# Mutating a nanobody against an archaeal core-binding domain

The target was a core-binding (CB) domain-containing protein from Thaumarchaeota archaeon RBG_16_49_8, possibly just one domain of it, and the binder was a nanobody (VHH).

Target sequence: MEKSVSDFESVQKWKEHLAPRVSHMAVENYLWALGVFCNWAKKNPDELILEMVKSASSEDFKTSSSSRIMAYQLQDRSTTKRSKALIVKALASFYENNRVTIGD

Starting nanobody: QVQLQESGGGLVQAGGSLRLSCAASGSTFGIFLMGWYRQAPGKLRELVAAITSGGTTEYADSVKGRFTISRDNAKNTVYLQMNSLKAEDTAVYYCNALESRRGGFRQYWGQGTQVTVSS

Structure prediction before any mutation:
Amino acid sequence: MEKSVSDFESVQKWKEHLAPRVSHMAVENYLWALGVFCNWAKKNPDELILEMVKSASSEDFKTSSSSRIMAYQLQDRSTTKRSKALIVKALASFYENNRVTIGD
Amino acid sequence: QVQLQESGGGLVQAGGSLRLSCAASGSTFGIFLMGWYRQAPGKLRELVAAITSGGTTEYADSVKGRFTISRDNAKNTVYLQMNSLKAEDTAVYYCNALESRRGGFRQYWGQGTQVTVSS
Repeated sequence: MEKSVSDFESVQKWKEHLAPRVSHMAVENYLWALGVFCNWAKKNPDELILEMVKSASSEDFKTSSSSRIMAYQLQDRSTTKRSKALIVKALASFYENNRVTIGD
Repeated sequence: QVQLQESGGGLVQAGGSLRLSCAASGSTFGIFLMGWYRQAPGKLRELVAAITSGGTTEYADSVKGRFTISRDNAKNTVYLQMNSLKAEDTAVYYCNALESRRGGFRQYWGQGTQVTVSS
């Protein structure tokens, strides 16, 4: 049984950011959407952050995360147009909340 | 503030091993990730290995199978075991930590430790 995305530190940090800003239902929808993406990508949420840290060693985090999201949009054939839009939005929110700036 | 102190660098023959340590001190609460970068003269600093507080790891392709990162949470210390060292591993190795902050992470860097691999 896969570990829930909510069990990951990167997701707990994201939930804490979201909770005072959006409804409980919106938080649940974002968590679901991240879970679908993680299953598609075969990576857990912390692995997504590490992937960006590794990629950002040669380019900034924003560029790397945007490219990841764009690749998902182009490659995923398994979700509805509406669900894909929610997943893209959730991913952008997740990466933004876990952003790393390069340099001192 | 988080302060990072590297140790364990030095001169080693090709094929040999070294173990780097990095101890974090100060306000270490909320450190999500610790890791190692390296920089050789004339090159960009590159990620070598990283480990999250939950134990998830990542490695540069060039060191997979040779280097192992581990973490001792009780000591706030991360280790890099470097085996089968090659001349191209010669660099200054920097410890890095990411502290969770609202809206992102704050980075901290150590002063670096020299690793030199002779042929």

The site was largely helical. Nanobody loops CDR1 and CDR2 faced target Glu9 and the stretch from target Asp46 to Lys54, while CDR3 lay against target Lys13 and a segment around target Val100. Numbering is sequential along each chain rather than by an antibody scheme, and residues belong to the nanobody unless assigned to the target.

Every structure and binding effect described here was computed, not measured. Each design was made from, and compared with, the best one so far, called the parent.

## Design 1

With Ser53→Tyr/Tyr59→Glu, predicted binding was worse than that of the parent, which was retained. In the parent's CDR2, Ser53 hydrogen-bonded to target Glu9, and Tyr59 made a backbone hydrogen bond with target Lys54. The mutant could not be placed reliably on the target, so its contacts were unknown. A bulky ring may have fitted poorly at position 53, but either mutation could have been responsible.

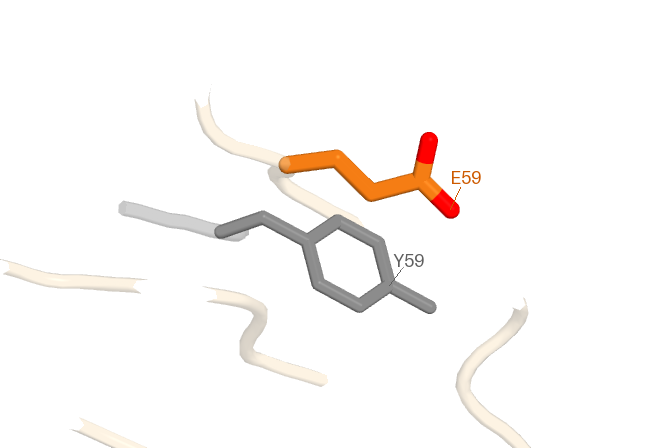
Tyr59→Glu, with no target residue near enough to draw; close-ups show the old side chain in gray, the new one in orange and target residues in blue. In every panel, a dashed line is a polar contact in that particular model; the discussion ignores those that don't recur across predictions.

## Design 2

Making Thr57→Ala lowered predicted binding, and the mutation was discarded. Thr57 in CDR2 had only grazed target Leu50, and the alanine variant gave no dependable model of the complex. So marginal a contact did not explain the loss. Threonine's branched side chain favors extended backbone and may have supported the shape of CDR2.

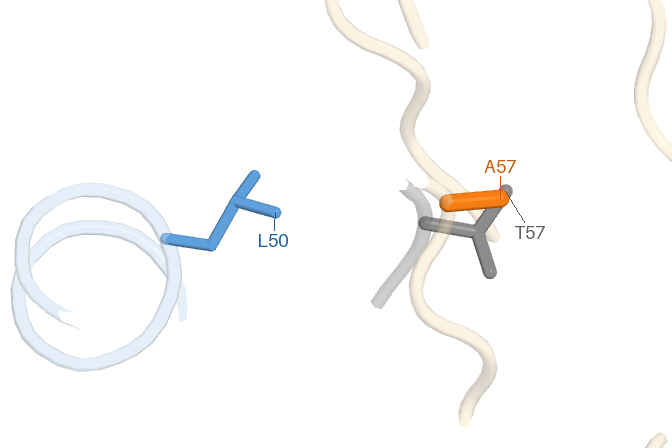
Thr57→Ala beside target Leu50.

## Design 3

Phe32→Trp was expected to increase binding, and this design became the parent. Both rings at this CDR1 position packed against target Glu9, Asp46 and Ile49. With the partners unchanged, the contacts offered no clear explanation, although the larger indole may have covered this partly polar, partly hydrophobic patch more fully.

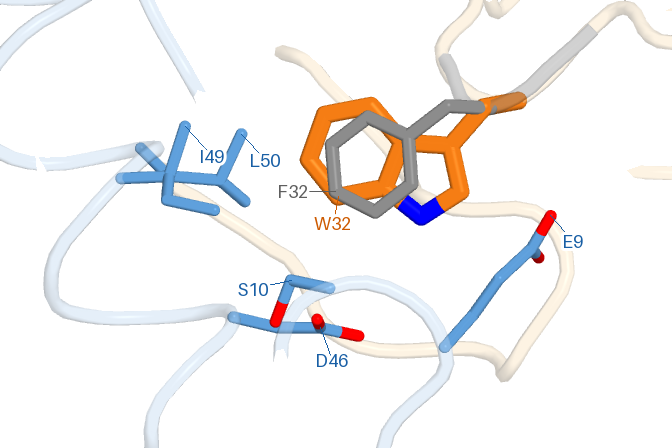
Phe32→Trp with target Glu9, Ser10, Asp46, Ile49 and Leu50.

## Design 4

Judged against the parent, Gly103→Ile had a firmer predicted hold, and it was carried forward. Gly103 in CDR3 had merely brushed target Lys13, Glu96 and Asn97. Isoleucine packed against target His17, and Thr56 gained a hydrogen bond to target Asp46. The new side chain plausibly buried surface that glycine could not reach, and it may also have stiffened the loop.

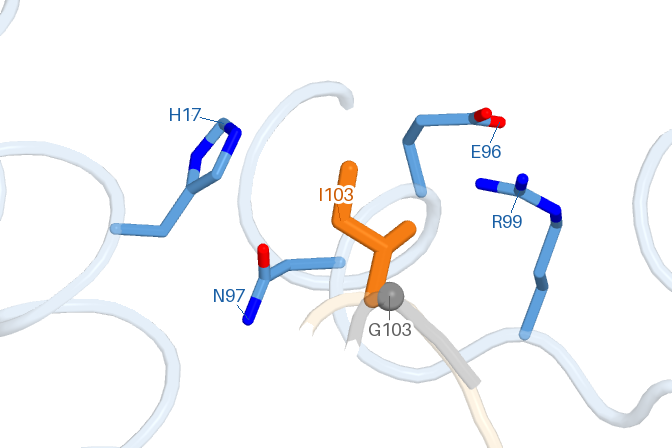
Gly103→Ile with target His17, Glu96, Asn97 and Arg99.

## Design 5

Predicted binding after Leu33→Val/Ser53→Thr/Phe105→Tyr was better than the parent's, and all three mutations were kept. Val33 in CDR1 preserved the packing on target Leu50, and Thr53 the hydrogen bond to target Glu9. In CDR3, Tyr105 retained phenylalanine's backbone pairing with target Arg99 and Thr101. It also hydrogen-bonded to target Asn98, and its packing shifted from target Val100 toward target Lys13.

Elsewhere, Trp32 gained a hydrogen bond to target Glu9 and packing on target Ser10, while Thr52 and Thr56 lost their hydrogen bonds to target Asp46. The tyrosine hydroxyl was a plausible contributor, but the gain could not be assigned to any one mutation.

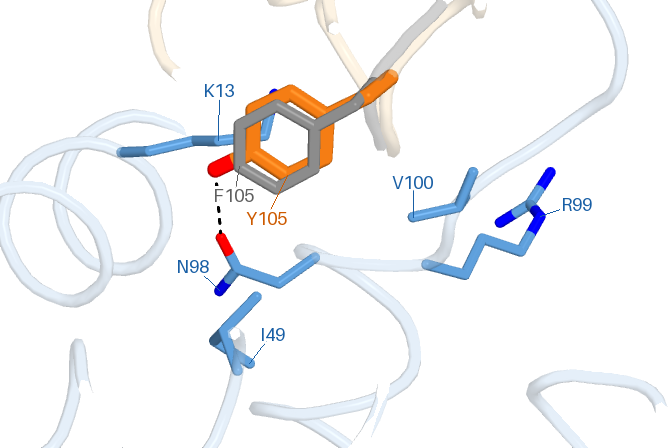
Phe105→Tyr with target Lys13, Ile49, Asn98, Arg99 and Val100.

## Design 6

When Gly54→Lys/Ile103→Leu was introduced, predicted binding stayed about the same, so the parent stood. Lys54 in the nanobody's CDR2 packed on target Glu9 in place of glycine's backbone hydrogen bond, but formed no salt bridge despite the opposite charges. Leu103 packed on target Asn97 instead of target His17. Both exchanges may have been neutral, or one may have offset the other.

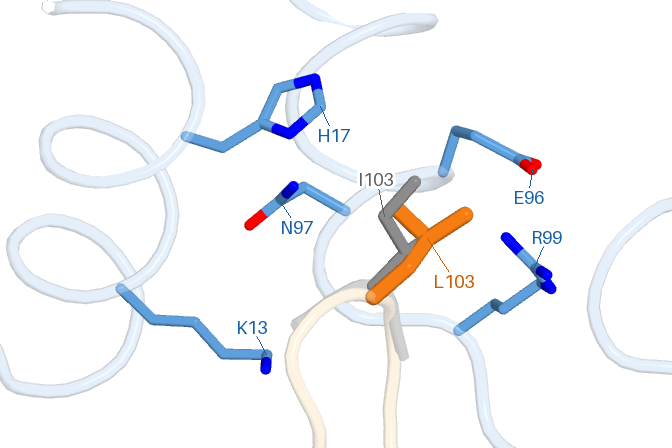
Ile103→Leu with target Lys13, His17, Glu96, Asn97 and Arg99.

## Design 7

The reversion Trp32→Phe was expected to leave binding roughly level, and the parent kept its tryptophan. Phenylalanine still packed on target Glu9, Asp46 and Ile49, but it lost the contact with target Ser10 and, lacking the indole NH, the hydrogen bond to target Glu9. Ser100 also lost its hydrogen bond to target Lys13. Set beside design 3, this suggested that aromatic packing was the main contribution here and that tryptophan's advantage depended on the surrounding sequence.

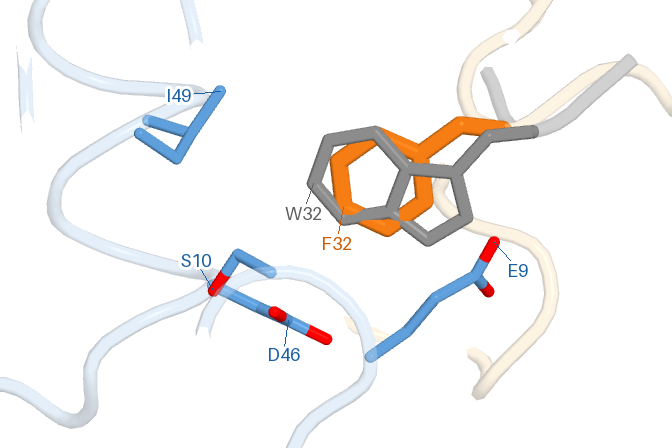
Trp32→Phe with target Glu9, Ser10, Asp46 and Ile49.

## Design 8

The modelled hold of Gly104→Glu was far looser than the parent's, and the design was dropped. Gly104 in CDR3 made backbone hydrogen bonds with target Lys13 and Asn97. Glutamate kept the first and lost the second, while adding a salt bridge to target Arg99 and a hydrogen bond to target Thr101.

Across the interface, Tyr59 and framework Asp61 lost their bonds to target Lys54, and framework Tyr37 reached the backbone of target Val53. Such distant changes suggested that making room for a side chain had shifted the whole nanobody, at a cost the new salt bridge did not repay.

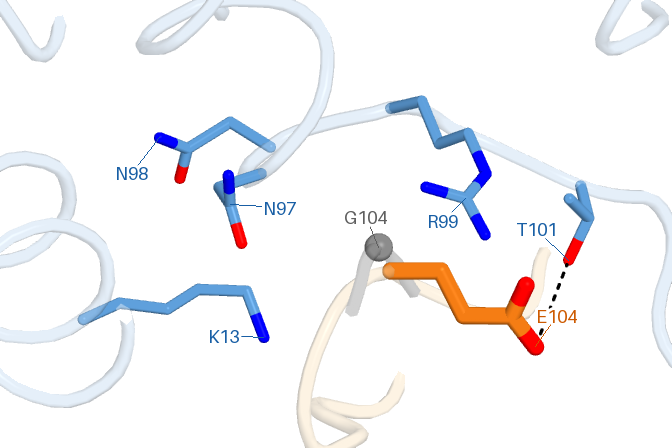
Gly104→Glu with target Lys13, Asn97, Asn98, Arg99 and Thr101.

## Design 9

With Gly54→His/Tyr105→Phe, computed binding was far worse than that of the parent, which remained in place. His54 gave up glycine's backbone hydrogen bond and scarcely reached target Glu9. Phe105 kept the backbone pairing and packed on target Lys13, Asn98 and Val100, but could not hydrogen-bond to the side chain of target Asn98. Trp32 also lost its hydrogen bond to target Glu9, and Ser100 its bond to target Lys13. Polar contacts thus disappeared around both mutations, and their effects could not be separated.

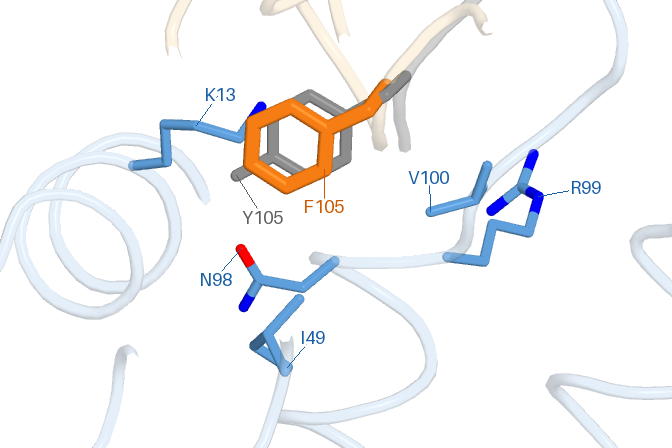
Tyr105→Phe with target Lys13, Ile49, Asn98, Arg99 and Val100.

## Design 10

Making Gly104→Asp sent predicted binding sharply down, and glycine was retained. Like glutamate, aspartate packed on target Arg99 and Thr101 and hydrogen-bonded to the latter, but lost the backbone bond with target Asn97. Tyr59 and Asp61 again let go of target Lys54. Shortening the side chain had not helped, which suggested that the loop needed glycine's small size or backbone freedom. Because both replacements were acidic, charge could not be excluded as the cause.

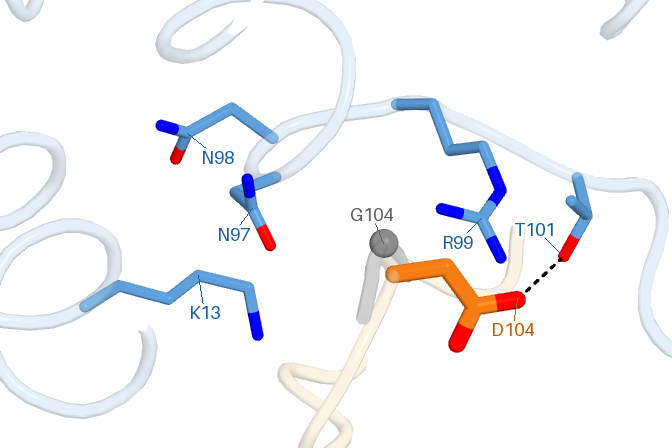
Gly104→Asp with target Lys13, Asn97, Asn98, Arg99 and Thr101.

## Design 11

Binding was expected to stay about level after Arg101→Val, and the mutation was not adopted. Both arginine and valine at this CDR3 position hydrogen-bonded to target Lys13 through the backbone. A main-chain contact can survive a change of side chain, which probably explained why size and charge mattered so little.

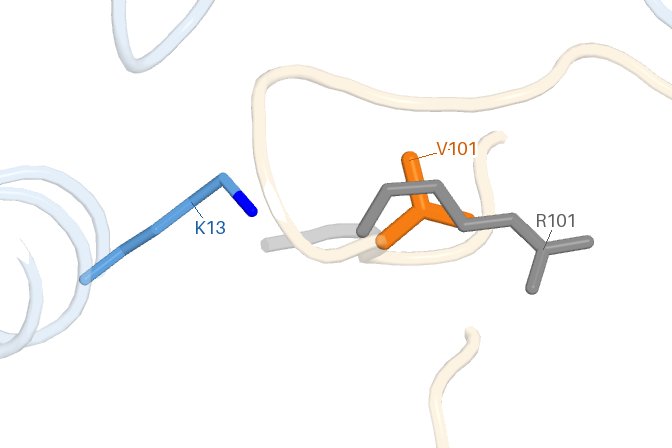
Arg101→Val beside target Lys13.

## Design 12

Compared with the parent, Tyr105→Leu had a looser predicted hold and was set aside. Leucine maintained the backbone pairing and packed on target Asn98 and Arg99, but lost the packing on target Lys13 and the hydrogen bond to target Asn98. The bonds from Tyr59 and Asp61 to target Lys54 also vanished, while Tyr37 and Leu98 gained contacts with target Val53. Hydrophobicity alone seemed an insufficient substitute for tyrosine's flat ring and polar tip.

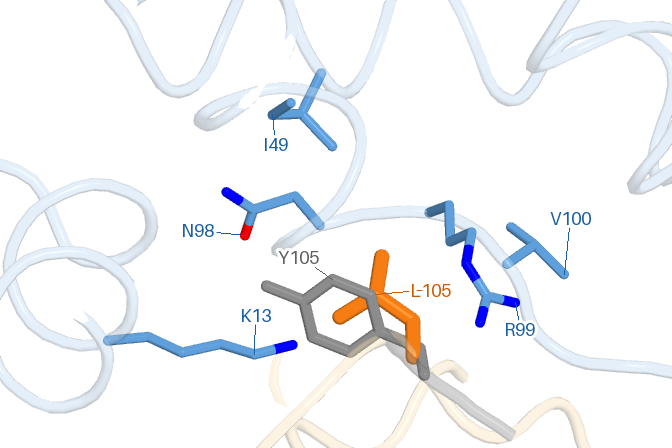
Tyr105→Leu with target Lys13, Ile49, Asn98, Arg99 and Val100.

## Design 13

Predicted binding after Tyr105→Lys was far worse than the parent's, so tyrosine stayed. Lysine preserved both the backbone pairing and a hydrogen bond to target Asn98, and it packed on target Val100. However, it no longer packed on target Lys13, and Ser100 and Arg101 lost their hydrogen bonds to that residue. A positive charge between target Lys13 and Arg99 was probably unfavorable. Together with the leucine result, this pointed to the ring as an important part of tyrosine's contribution.

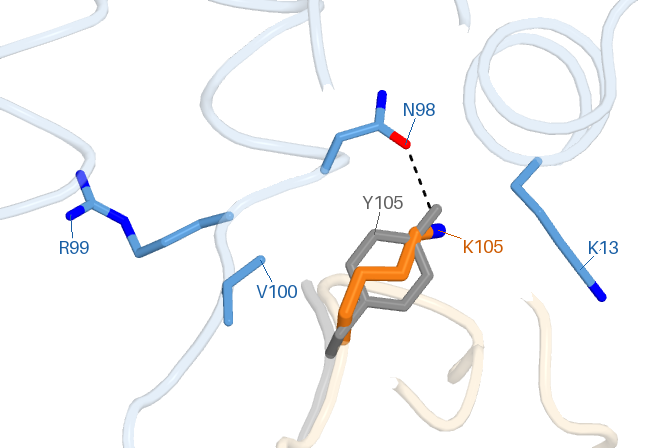
Tyr105→Lys with target Lys13, Asn98, Arg99 and Val100.

## Design 14

Introducing Phe29→Ser/Leu98→Trp raised predicted binding, and this design became the parent. Position 29 in CDR1 made no lasting target contact with either side chain. In CDR3, Leu98 had packed only on target Val100, whereas tryptophan also reached target Ile49, Leu50 and Val53.

Arg102 gained a backbone hydrogen bond with target Asn97, although Tyr59, Ser100 and Gln107 lost contacts with target Lys54, Lys13 and Val100, respectively. A broad indole covering a hydrophobic patch was the likelier source of the gain, but neither mutation was tested alone.

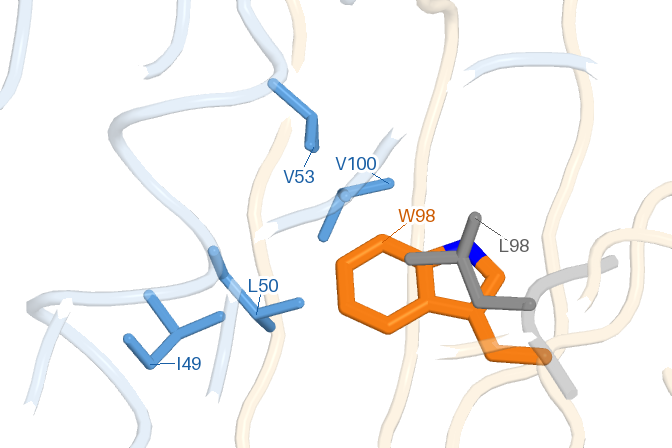
Leu98→Trp with target Ile49, Leu50, Val53 and Val100.

## Design 15

Ala50→Arg was expected to decrease binding greatly, and it was not carried forward. Ala50 in CDR2 had made only glancing contact with target Leu50. Arginine packed on that residue and hydrogen-bonded to its backbone, but framework Leu47 lost its packing on target Val53 and Lys54, and Trp32 its packing on target Ser10. Despite some new contacts elsewhere, the long, charged side chain probably crowded a hydrophobic region where burying a charge was costly.

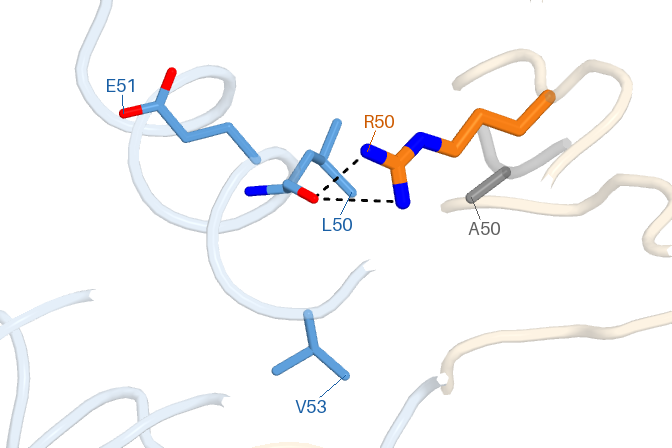
Ala50→Arg with target Leu50, Glu51 and Val53.

## Design 16

The computed hold of Thr53→Ile/Ile103→Phe was looser than that of the parent, which was kept. Ile53 lacked the hydroxyl with which serine and threonine had bonded to target Glu9, and hardly met that residue. Phe103 packed on target Glu96 and Asn97 rather than target His17 and Arg99, and Arg102 lost its backbone bond with target Asn97. Either the missing hydroxyl or the bulkier ring could have accounted for the decline.

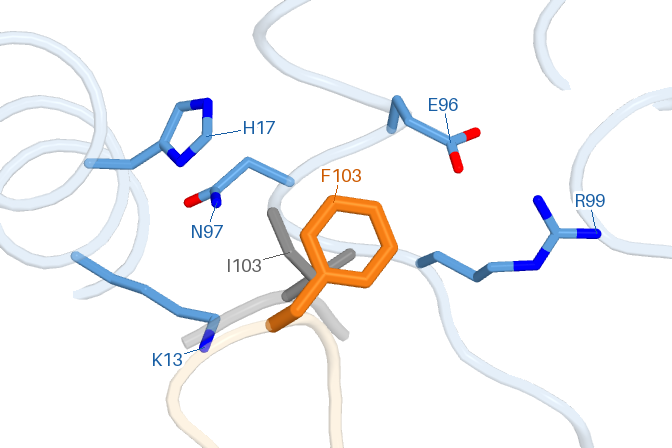
Ile103→Phe with target Lys13, His17, Glu96, Asn97 and Arg99.

## What the predictions favor at this site

The best design overall was design 14, which carried Phe29→Ser/Phe32→Trp/Leu33→Val/Ser53→Thr/Leu98→Trp/Gly103→Ile/Phe105→Tyr. Its interface was modelled with confidence, and its predicted binding was far better than that of the starting nanobody.

Final nanobody: QVQLQESGGGLVQAGGSLRLSCAASGSTSGIWVMGWYRQAPGKLRELVAAITTGGTTEYADSVKGRFTISRDNAKNTVYLQMNSLKAEDTAVYYCNAWESRRIGYRQYWGQGTQVTVSS

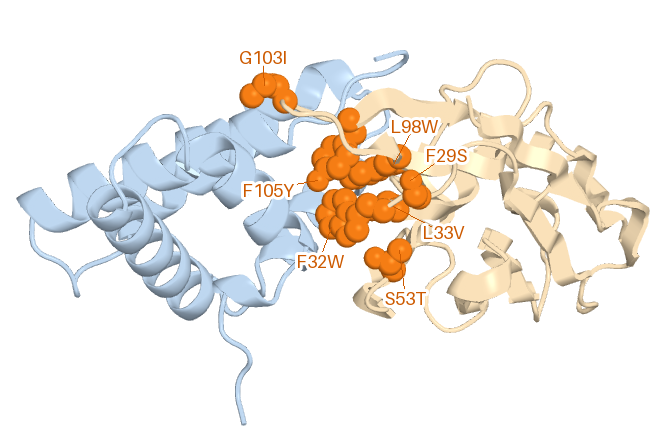
The final complex, with the target in pale blue, the nanobody in pale orange and side chains that differ from the start as orange spheres.

The predictions favored hydrophobic cover for target Ile49, Leu50, Val53 and Val100, supplied by Trp98 with Val33 and Leu47 alongside. Near target Glu9, they favored an aromatic ring at position 32 and, less certainly, a small hydroxyl side chain at 53. Glu58 and Asp61 provided salt bridges to target Lys54, although neither was mutated to test its worth.

In CDR3, the preferred arrangement was a branched aliphatic residue at 103 near target His17, glycine at 104, and tyrosine at 105, packing on target Lys13, hydrogen-bonding to target Asn98 and pairing with the backbone of target Arg99. Position 101 bonded through its backbone and accepted either arginine or valine.

The changes to avoid, according to the predictions, were acidic residues at 104, leucine or lysine at 105, arginine at 50 and alanine at 57. Added side-chain bulk was favored where it covered open target surface, and disfavored where it displaced existing contacts, even when it brought a new hydrogen bond or salt bridge.